Shaping a nanobody against a HicA family toxin

A lone tyrosine stands out in a binding site otherwise rich in glutamates and aliphatic side chains. The site belongs to our target, a HicA family toxin from a type II toxin-antitoxin system of Bacillota, and the binder is a nanobody of 120 residues. All structures and binding changes here come from a model's assessment of each interface, not from measurement.

Target sequence: MRSYTIQKVIEILEKKGFSIEEPENNGVLHCIAPSYKEIKIKTDGVTHYFKVLTKYTTHFEKALEWAGVENLEDVA

Starting nanobody: QVKLQQSGGGLVQPGGSLRLSCAASESKYRRATRGWYRQAPGNQRELVATITSDGTTNYADSVKGRFTISRDNAKNTVYLQMNNLEPGDTAVYYCNLRVKLYRRPPLDYWGQGTQVTVSS

A model of the two together, with the target as the first chain:
């Protein structure tokens, strides 16, 4: 299993150097890597939808891969 | 990180006009609020104008109707058109880029400052 809380997602992203912008009216979190790659996150509280460029996934580790983040050593 | 490069400014007679520019070195924070502040000798830095990424503007009362803030997102540049300048507008003008962060203090980036002098 499994899913991450949104708080845990944010903590991991910040540890990897992302800046997490405050969402505007659309509720989307804009997470900006040092490399300028962006992960957009929309969440309904249960499922997190990640967008990187034109690709979508509900799998956080896949979004990290698309954004060019190196392997997360202890992320299951 | 983000560097802000200002241009414009100078010496002008009362009633004159100047246009200030502030280019960001990177497009990283496109959604950031951009702004202009000014600081006269002996005073604290004060807000002049802000513009959000969706174009919403806010002005200090002292400049309403005379100054116009605008942004060109393709050039990562914010502008301040200053018309009908008065001696009281004399100050060093600083551009600002403010990133509101989720549950963290905001990030502020500042330009180097541009002198504007309104003198007869």
């Amino acid at each position: 299993m499994r899913s991450y809380t949104i708080q845990k997602v944010i903590e991991i992203l910040e540890k990897k150097g992302f800046s997490i912008e405050e969402p505007e009216n659309n509720g989307v979190l804009h997470c900006i890597a040092p490399s300028y790659k962006e992960i957009k996150i929309k969440t309904d509280g249960v499922t997190h939808y990640f967008k990187v460029l034109t690709k979508y996934t509900t799998h956080f580790e896949k979004a990290l891969e698309w954004a060019g983040v190196e392997n997360l050593e202890d992320v299951a | 990180q983000v560097k802000l490069q200002q241009s414009g400014g100078g010496l002008v007679q009362p009633g004159g006009s100047l246009r200030l520019s502030c280019a960001a070195s990177e497009s990283k924070y496109r959604r950031a609020t951009r702004g202009w502040y000014r600081q006269a000798p002996g005073n604290q830095r004060e807000l002049v104008a802000t513009i959000t990424s969706d174009g919403t503007t806010n002005y200090a009362d002292s400049v309403k109707g005379r100054f116009t803030i605008s942004r060109d997102n393709a050039k990562n540049t914010v502008y301040l058109q200053m018309n009908n300048l008065e001696p009281g507008d004399t100050a060093v003008y600083y551009c600002n880029l403010r990133v509101k962060l989720y549950r963290r203090p905001p990030l502020d980036y500042w330009g180097q400052g541009t002198q504007v002098t309104v003198s007869s």

Numbering runs sequentially along each chain, without an antibody scheme. In the nanobody's CDR1 loop, Glu26 and Lys28 rest against that tyrosine, target Tyr36, while Arg30 and Arg31 pair with target glutamates. In its CDR3 loop, Lys100 and Tyr102 hydrogen bond to the target's backbone, and Arg104 pairs with target Glu14. Each variant mutates the nanobody and is compared with the best design so far.

We begin with Arg103Asn, at a CDR3 arginine that only grazes target Gln7. The mutation is predicted to weaken binding greatly, and the nanobody can no longer be placed reliably. So faint a contact does not explain the loss, although a positive charge might help at a distance on this acidic surface.

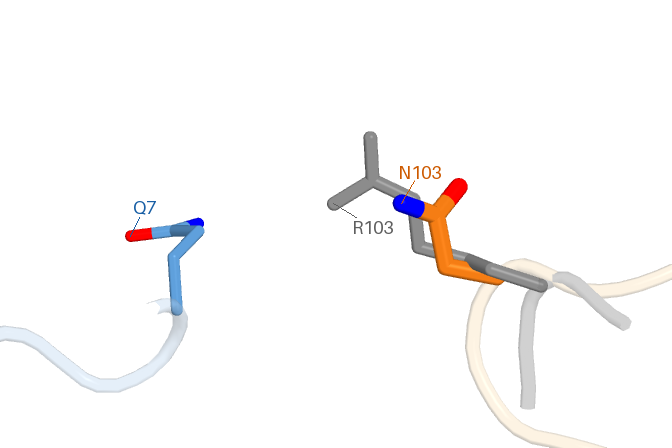
Arg103Asn beside target Gln7, with the old side chain gray, the new one orange and the target blue. These views use one predicted model apiece and draw its polar contacts as dashes; the text goes by what most predictions agree on, which may be fewer bonds.

Lys100Tyr and Leu101Ile are tried together. Binder Lys100 lies against target Glu22 and shares a backbone hydrogen bond with it, while Leu101 skims the target from Ser19 to Glu22. This variant ranks far worse, with no dependable binding pose. Losing a charge near glutamates could be responsible, as could crowding the paired backbones with a beta-branched isoleucine.

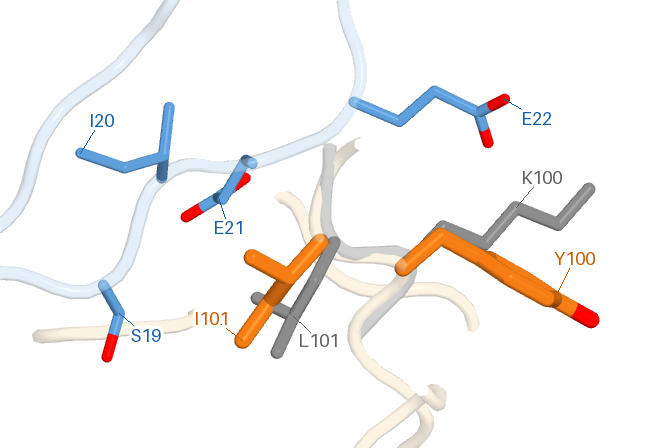
Lys100Tyr and Leu101Ile overlaid on the earlier pose, with target Ser19 through Glu22.

The next variant combines Tyr102Phe with Leu107Thr. Binder Tyr102 covers a hydrophobic patch of target Ile10, Ile20, Pro23 and Leu29, and its backbone bonds to that of Ile20. Binder Leu107 just brushes target Ser19. The pair is predicted to destabilize the complex severely. No trustworthy pose remains, and we cannot separate the loss of the hydroxyl from the loss of the leucine.

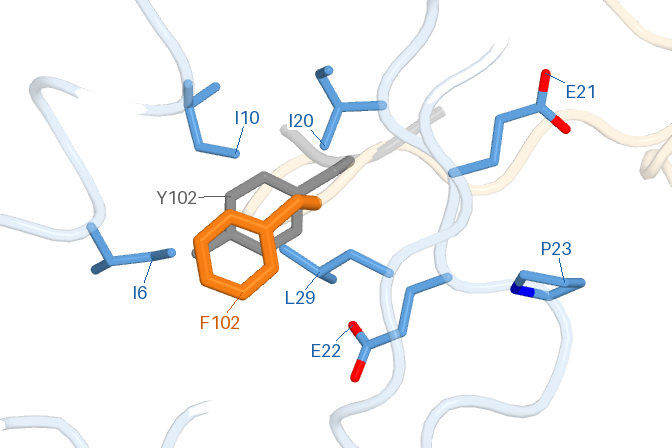
Tyr102Phe among target residues including Ile10, Ile20, Pro23 and Leu29.

Arg104Lys exchanges one positive side chain for another at the salt bridge to target Glu14. The modelled interface deteriorates. Lysine still makes the bridge, and binder Arg31 and Lys100 gain contact with target Pro23, but binder Asp54 now sits near the like charge of target Glu24. That repulsion may contribute, and arginine's longer reach and broad guanidinium group may suit Glu14 better.

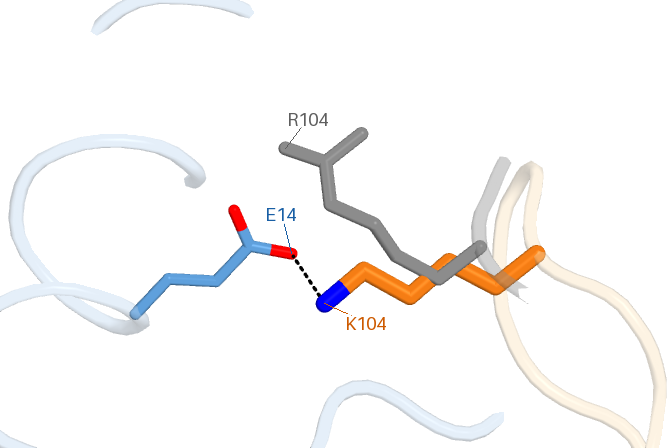
Arg104Lys opposite target Glu14.

Leu101Phe and Tyr102Phe put phenylalanines at the light contact along target Ser19 to Glu22 and on the hydrophobic patch. The result is expected to be a weaker binder. Binder Phe101 leans on target Glu21, and Phe102 keeps the backbone bond but trades target Pro23 for Glu22. Binder Arg31 loses its salt bridge to target Glu21, and binder Asp54 again approaches target Glu24, so poorer charge pairing may outweigh the new packing.

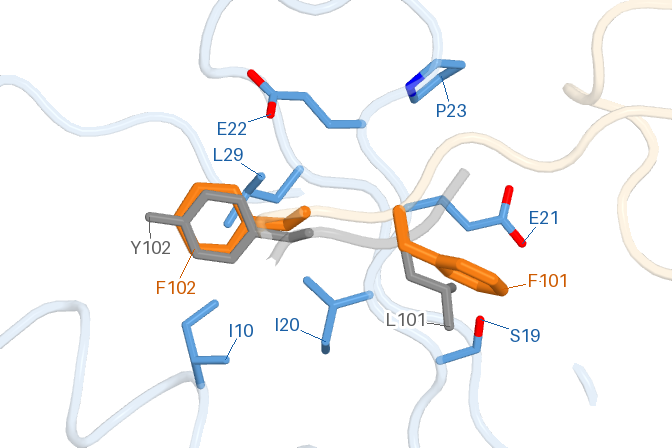
Leu101Phe and Tyr102Phe with target Ile10, Ser19 through Pro23, and Leu29.

Now consider Arg31Lys with Leu101His. Binder Arg31 bridges target Glu21 and Glu38 and lies against target His30, hydrogen bonding to it, whereas Leu101 makes only glancing contact. The variant ranks worse, and its placement is uncertain. Lysine probably cannot span the partners that arginine does, though the new histidine may share the blame.

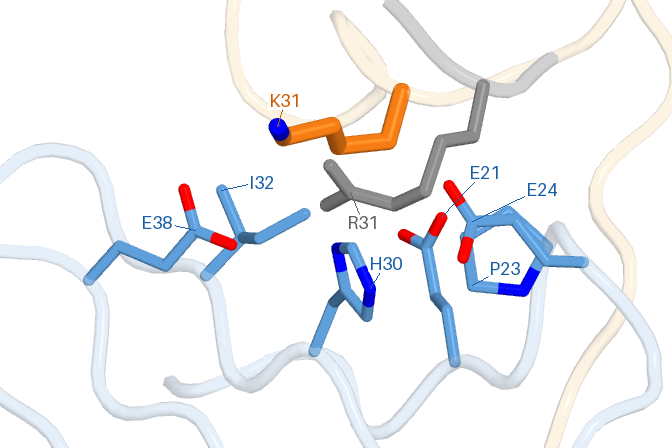
Arg31Lys among target residues including Glu21, His30 and Glu38.

Lys28Ile and Arg31Asn remove positive charge from CDR1, replacing the lysine that rests on target Ile32 and Tyr36 and the arginine between target Glu21 and Glu38. Predicted binding is essentially unchanged, and the starting design is kept. Binder Ile28 meets target Ile32 and Pro34, while Asn31 hydrogen bonds to target Glu24 and, through its backbone, to Glu21. Binder Arg30 picks up contacts with target Glu21 and His30, which suggests that a neighbour can take over some of the old arginine's work.

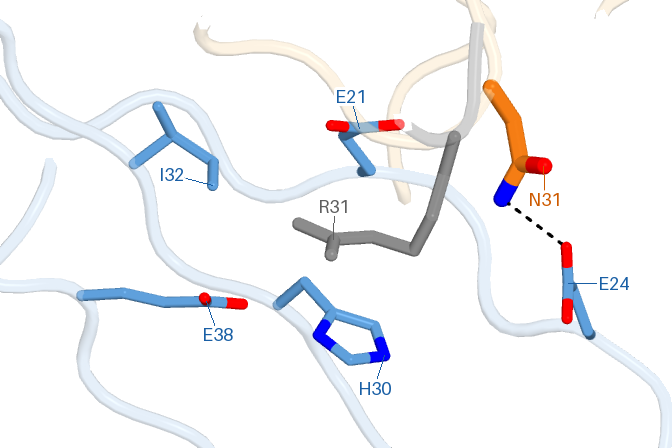
Arg31Asn with target Glu21, Glu24, His30, Ile32 and Glu38.

Tyr102Glu changes only the residue lying over target Ile10, Ile20, Pro23 and Leu29. Binding is predicted to weaken sharply, and no reliable pose emerges. A carboxylate is costly to bury against hydrophobic side chains, and the target's nearby glutamates probably repel it too.

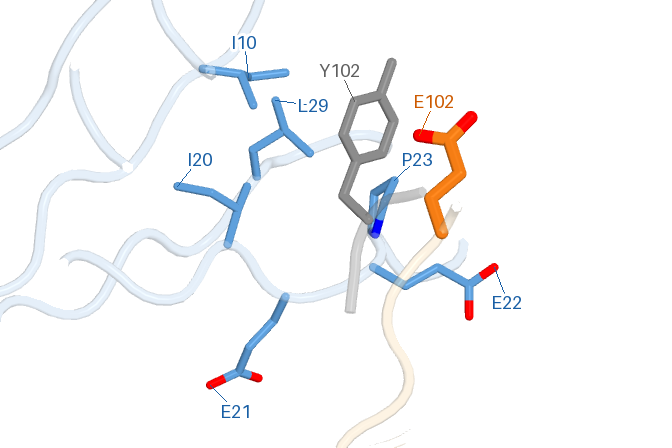
Tyr102Glu superimposed on the earlier pose, near target Ile10, Ile20, Pro23 and Leu29.

Arg104Met puts a long, neutral side chain in place of the partner of target Glu14. This variant ranks far worse and has no well-defined placement. Methionine cannot form a salt bridge. Since lysine keeps the bridge and costs less, charge seems to be the main requirement here, with arginine's shape a further advantage.

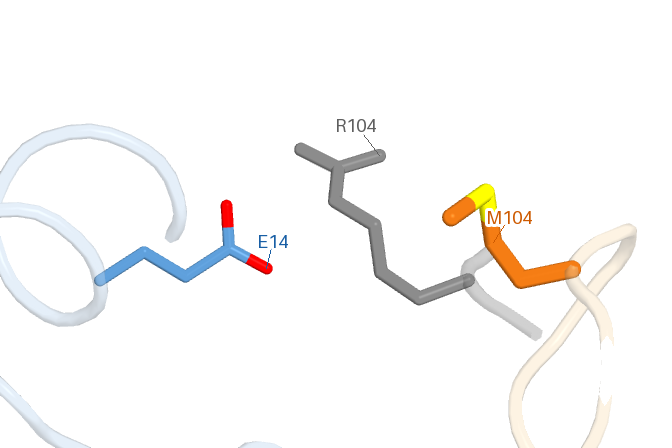
Arg104Met laid over the earlier pose, beside target Glu14.

Tyr29Trp is paired with Tyr102Glu. Binder Tyr29 touches and hydrogen bonds to target Ser19, while Tyr102 occupies the hydrophobic patch. The mutations are predicted to destabilize the complex greatly, leaving the pose unresolved. Tyr102Glu does as much alone, so we learn little about the tryptophan.

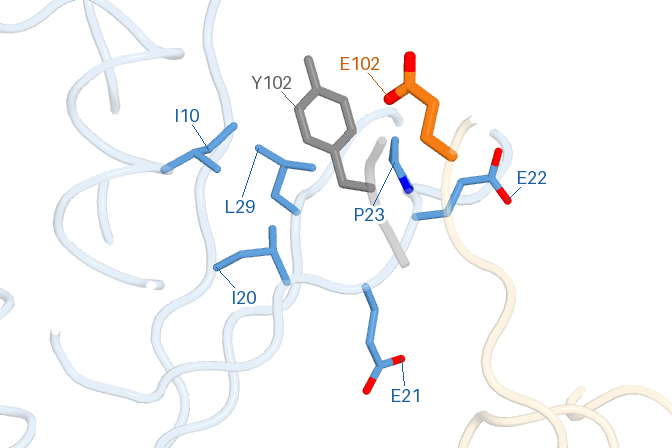
Tyr102Glu from this pair, overlaid on the earlier pose with target Ile10, Ile20, Pro23 and Leu29.

Ser53Lys and Tyr102Arg alter a CDR2 serine that scarcely reaches target Glu24 and the tyrosine on the hydrophobic patch. Together they are predicted to strengthen binding, and both are carried forward in the best design so far. Binder Lys53 forms a salt bridge with target Glu24. Binder Arg102 keeps the backbone bond and lies on target Ile10, Ile20 and Pro23, though no longer on Leu29. Unlike glutamate, arginine offers a long aliphatic stem with a charge that complements the surroundings. The new bridge is a plausible source of the gain, but neither mutation is tested alone.

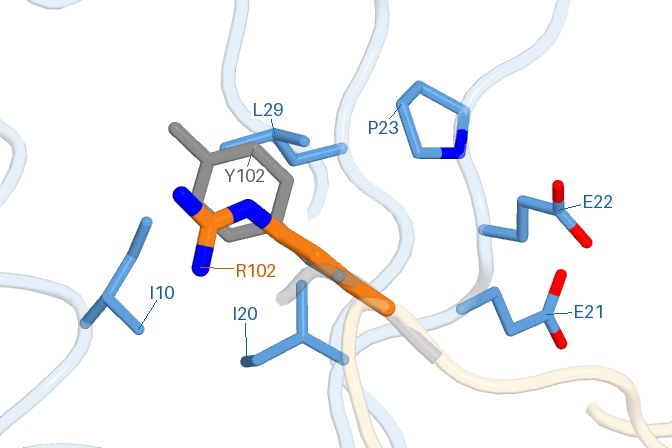
Tyr102Arg with target Ile10, Ile20 through Pro23, and Leu29.

On this new background come Tyr29His and Val99Thr. Both original binder residues now contact target Ile32, and Val99 also meets target Glu21. The modelled interface deteriorates badly, with no convincing pose. Both replacements are more polar, so the nonpolar cover over Ile32 may be what suffers.

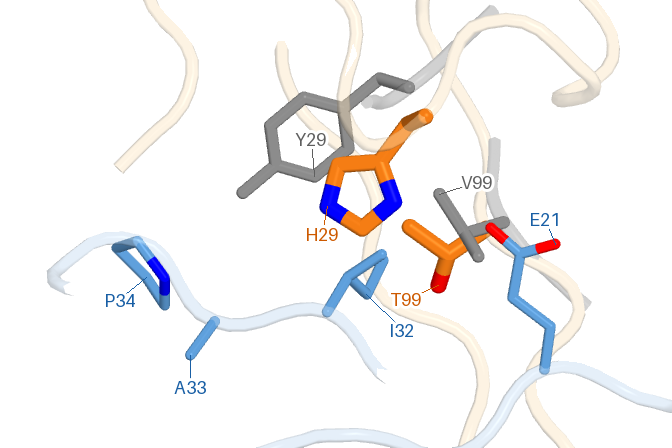
Tyr29His and Val99Thr set on the earlier pose, with target Glu21, Ile32, Ala33 and Pro34.

Arg31Lys and Val99Ile change the arginine that engages target Glu21, His30 and Glu38 and the valine against target Glu21 and Ile32. The variant is expected to be a much weaker binder, and it cannot be positioned with confidence. Both variants containing Lys31 lose ground, which casts suspicion on the lysine, although each carries a second mutation and isoleucine might be too bulky here.

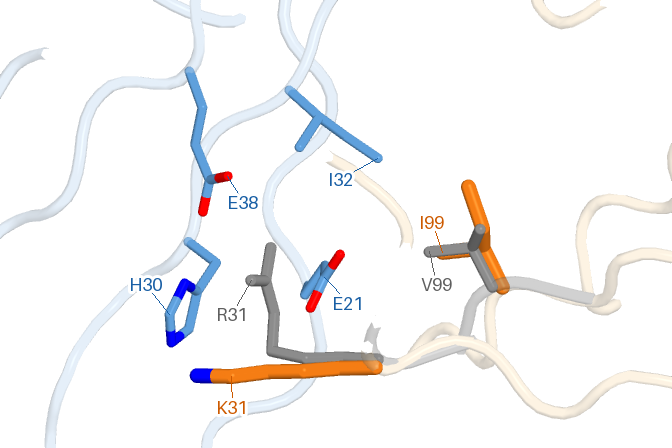
Arg31Lys and Val99Ile overlaid on the earlier pose, with target Glu21, His30, Ile32 and Glu38.

Next are Glu26His and Lys100Arg. Binder Glu26 at this stage only brushes target Pro34, and Lys100 bonds backbone to backbone with target Glu22. The pair ranks worse. His26 finds no lasting partner on the target and Arg100 preserves the backbone bond, so the contacts offer no clear explanation.

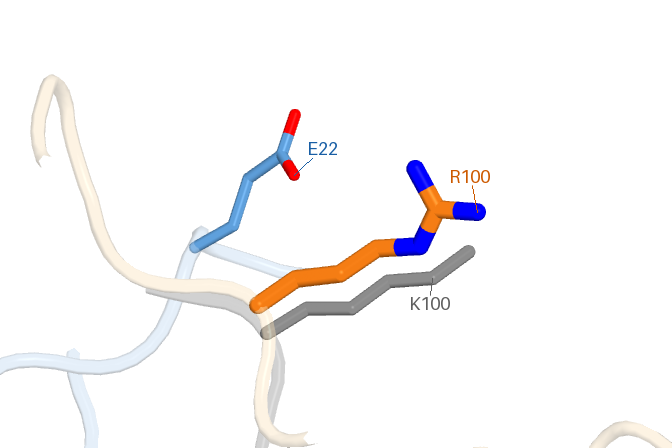
Lys100Arg next to target Glu22.

Arg30Pro is combined with Arg104Lys. Binder Arg30 pairs with target Glu38 but also lies near the positive target Lys40, while Arg104 pairs with target Glu14. The mutations are predicted to weaken binding. Pro30 makes no persistent contact with the target, Lys104 hardly reaches Glu14, and binder Lys28 loses its hydrogen bonds to the target backbone. Any relief from repulsion apparently fails to repay these losses.

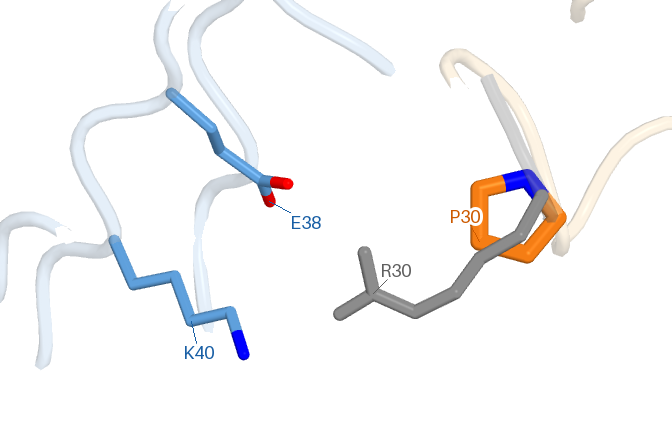
Arg30Pro with target Glu38 and Lys40.

Arg31Pro, on its own, replaces the side chain held among target Glu21, His30 and Glu38. A large destabilization of the complex is predicted, and no credible pose is found. Proline cannot donate hydrogen bonds and restricts the backbone, so it may both erase the arginine's interactions and prevent the kind of rearrangement seen with asparagine.

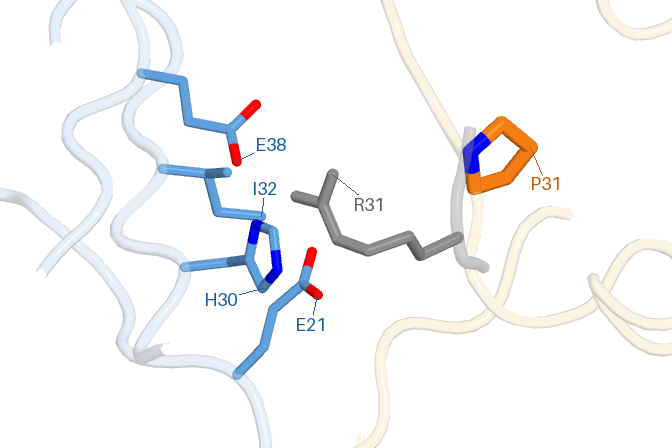
Arg31Pro superimposed on the earlier pose, with target Glu21, His30, Ile32 and Glu38.

Lys28Ala shortens a side chain that now hydrogen bonds to the backbone of target Ala33 and Tyr36 and rests against target Glu38. The modelled interface improves, making this the best design so far. Binder Ala28 settles against target Tyr36. The binder's framework residues Gln1 and Val2 gain backbone hydrogen bonds to the same tyrosine, and Val2 also nestles against it. The small side chain probably lets the nanobody's amino terminus close in, which seems worth more than the lysine's own bonds.

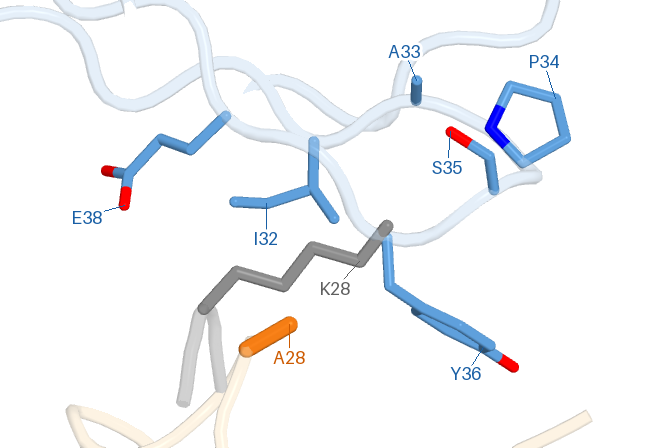
Lys28Ala with target Ile32 through Tyr36, and Glu38.

The best design overall carries Lys28Ala, Ser53Lys and Tyr102Arg. It ranks far better than the start, although its predicted interface is only moderately confident.

Final nanobody: QVKLQQSGGGLVQPGGSLRLSCAASESAYRRATRGWYRQAPGNQRELVATITKDGTTNYADSVKGRFTISRDNAKNTVYLQMNNLEPGDTAVYYCNLRVKLRRRPPLDYWGQGTQVTVSS

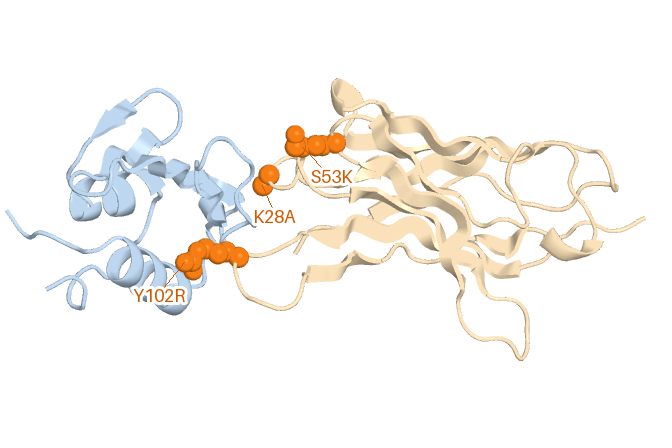
The final complex, with the target pale blue, the binder pale orange and the mutated side chains as orange spheres.

For this target, the predictions favor positive side chains placed against its glutamates: binder Arg31 between target Glu21 and Glu38, binder Lys53 at target Glu24, and binder Arg104 at target Glu14. They favor a CDR3 whose backbone pairs with target Glu22 and Ile20 through positions 100 and 102, with tyrosine or arginine at 102 to cover the hydrophobic patch. Around target Tyr36, they prefer a small residue at binder position 28, alongside Tyr29 and the amino terminus.

The predictions argue against an acid at binder position 102, proline at 31, asparagine for Arg103, and lysine or methionine for Arg104. Less directly, since the evidence comes from paired mutations, they discourage lysine at 31 and more polar residues at 29 and 99. Positive charge is favored where it fits the target's acidic surface, but lysine should not be assumed to stand in for arginine, and beside the target's tyrosine, leaving room appears to matter more.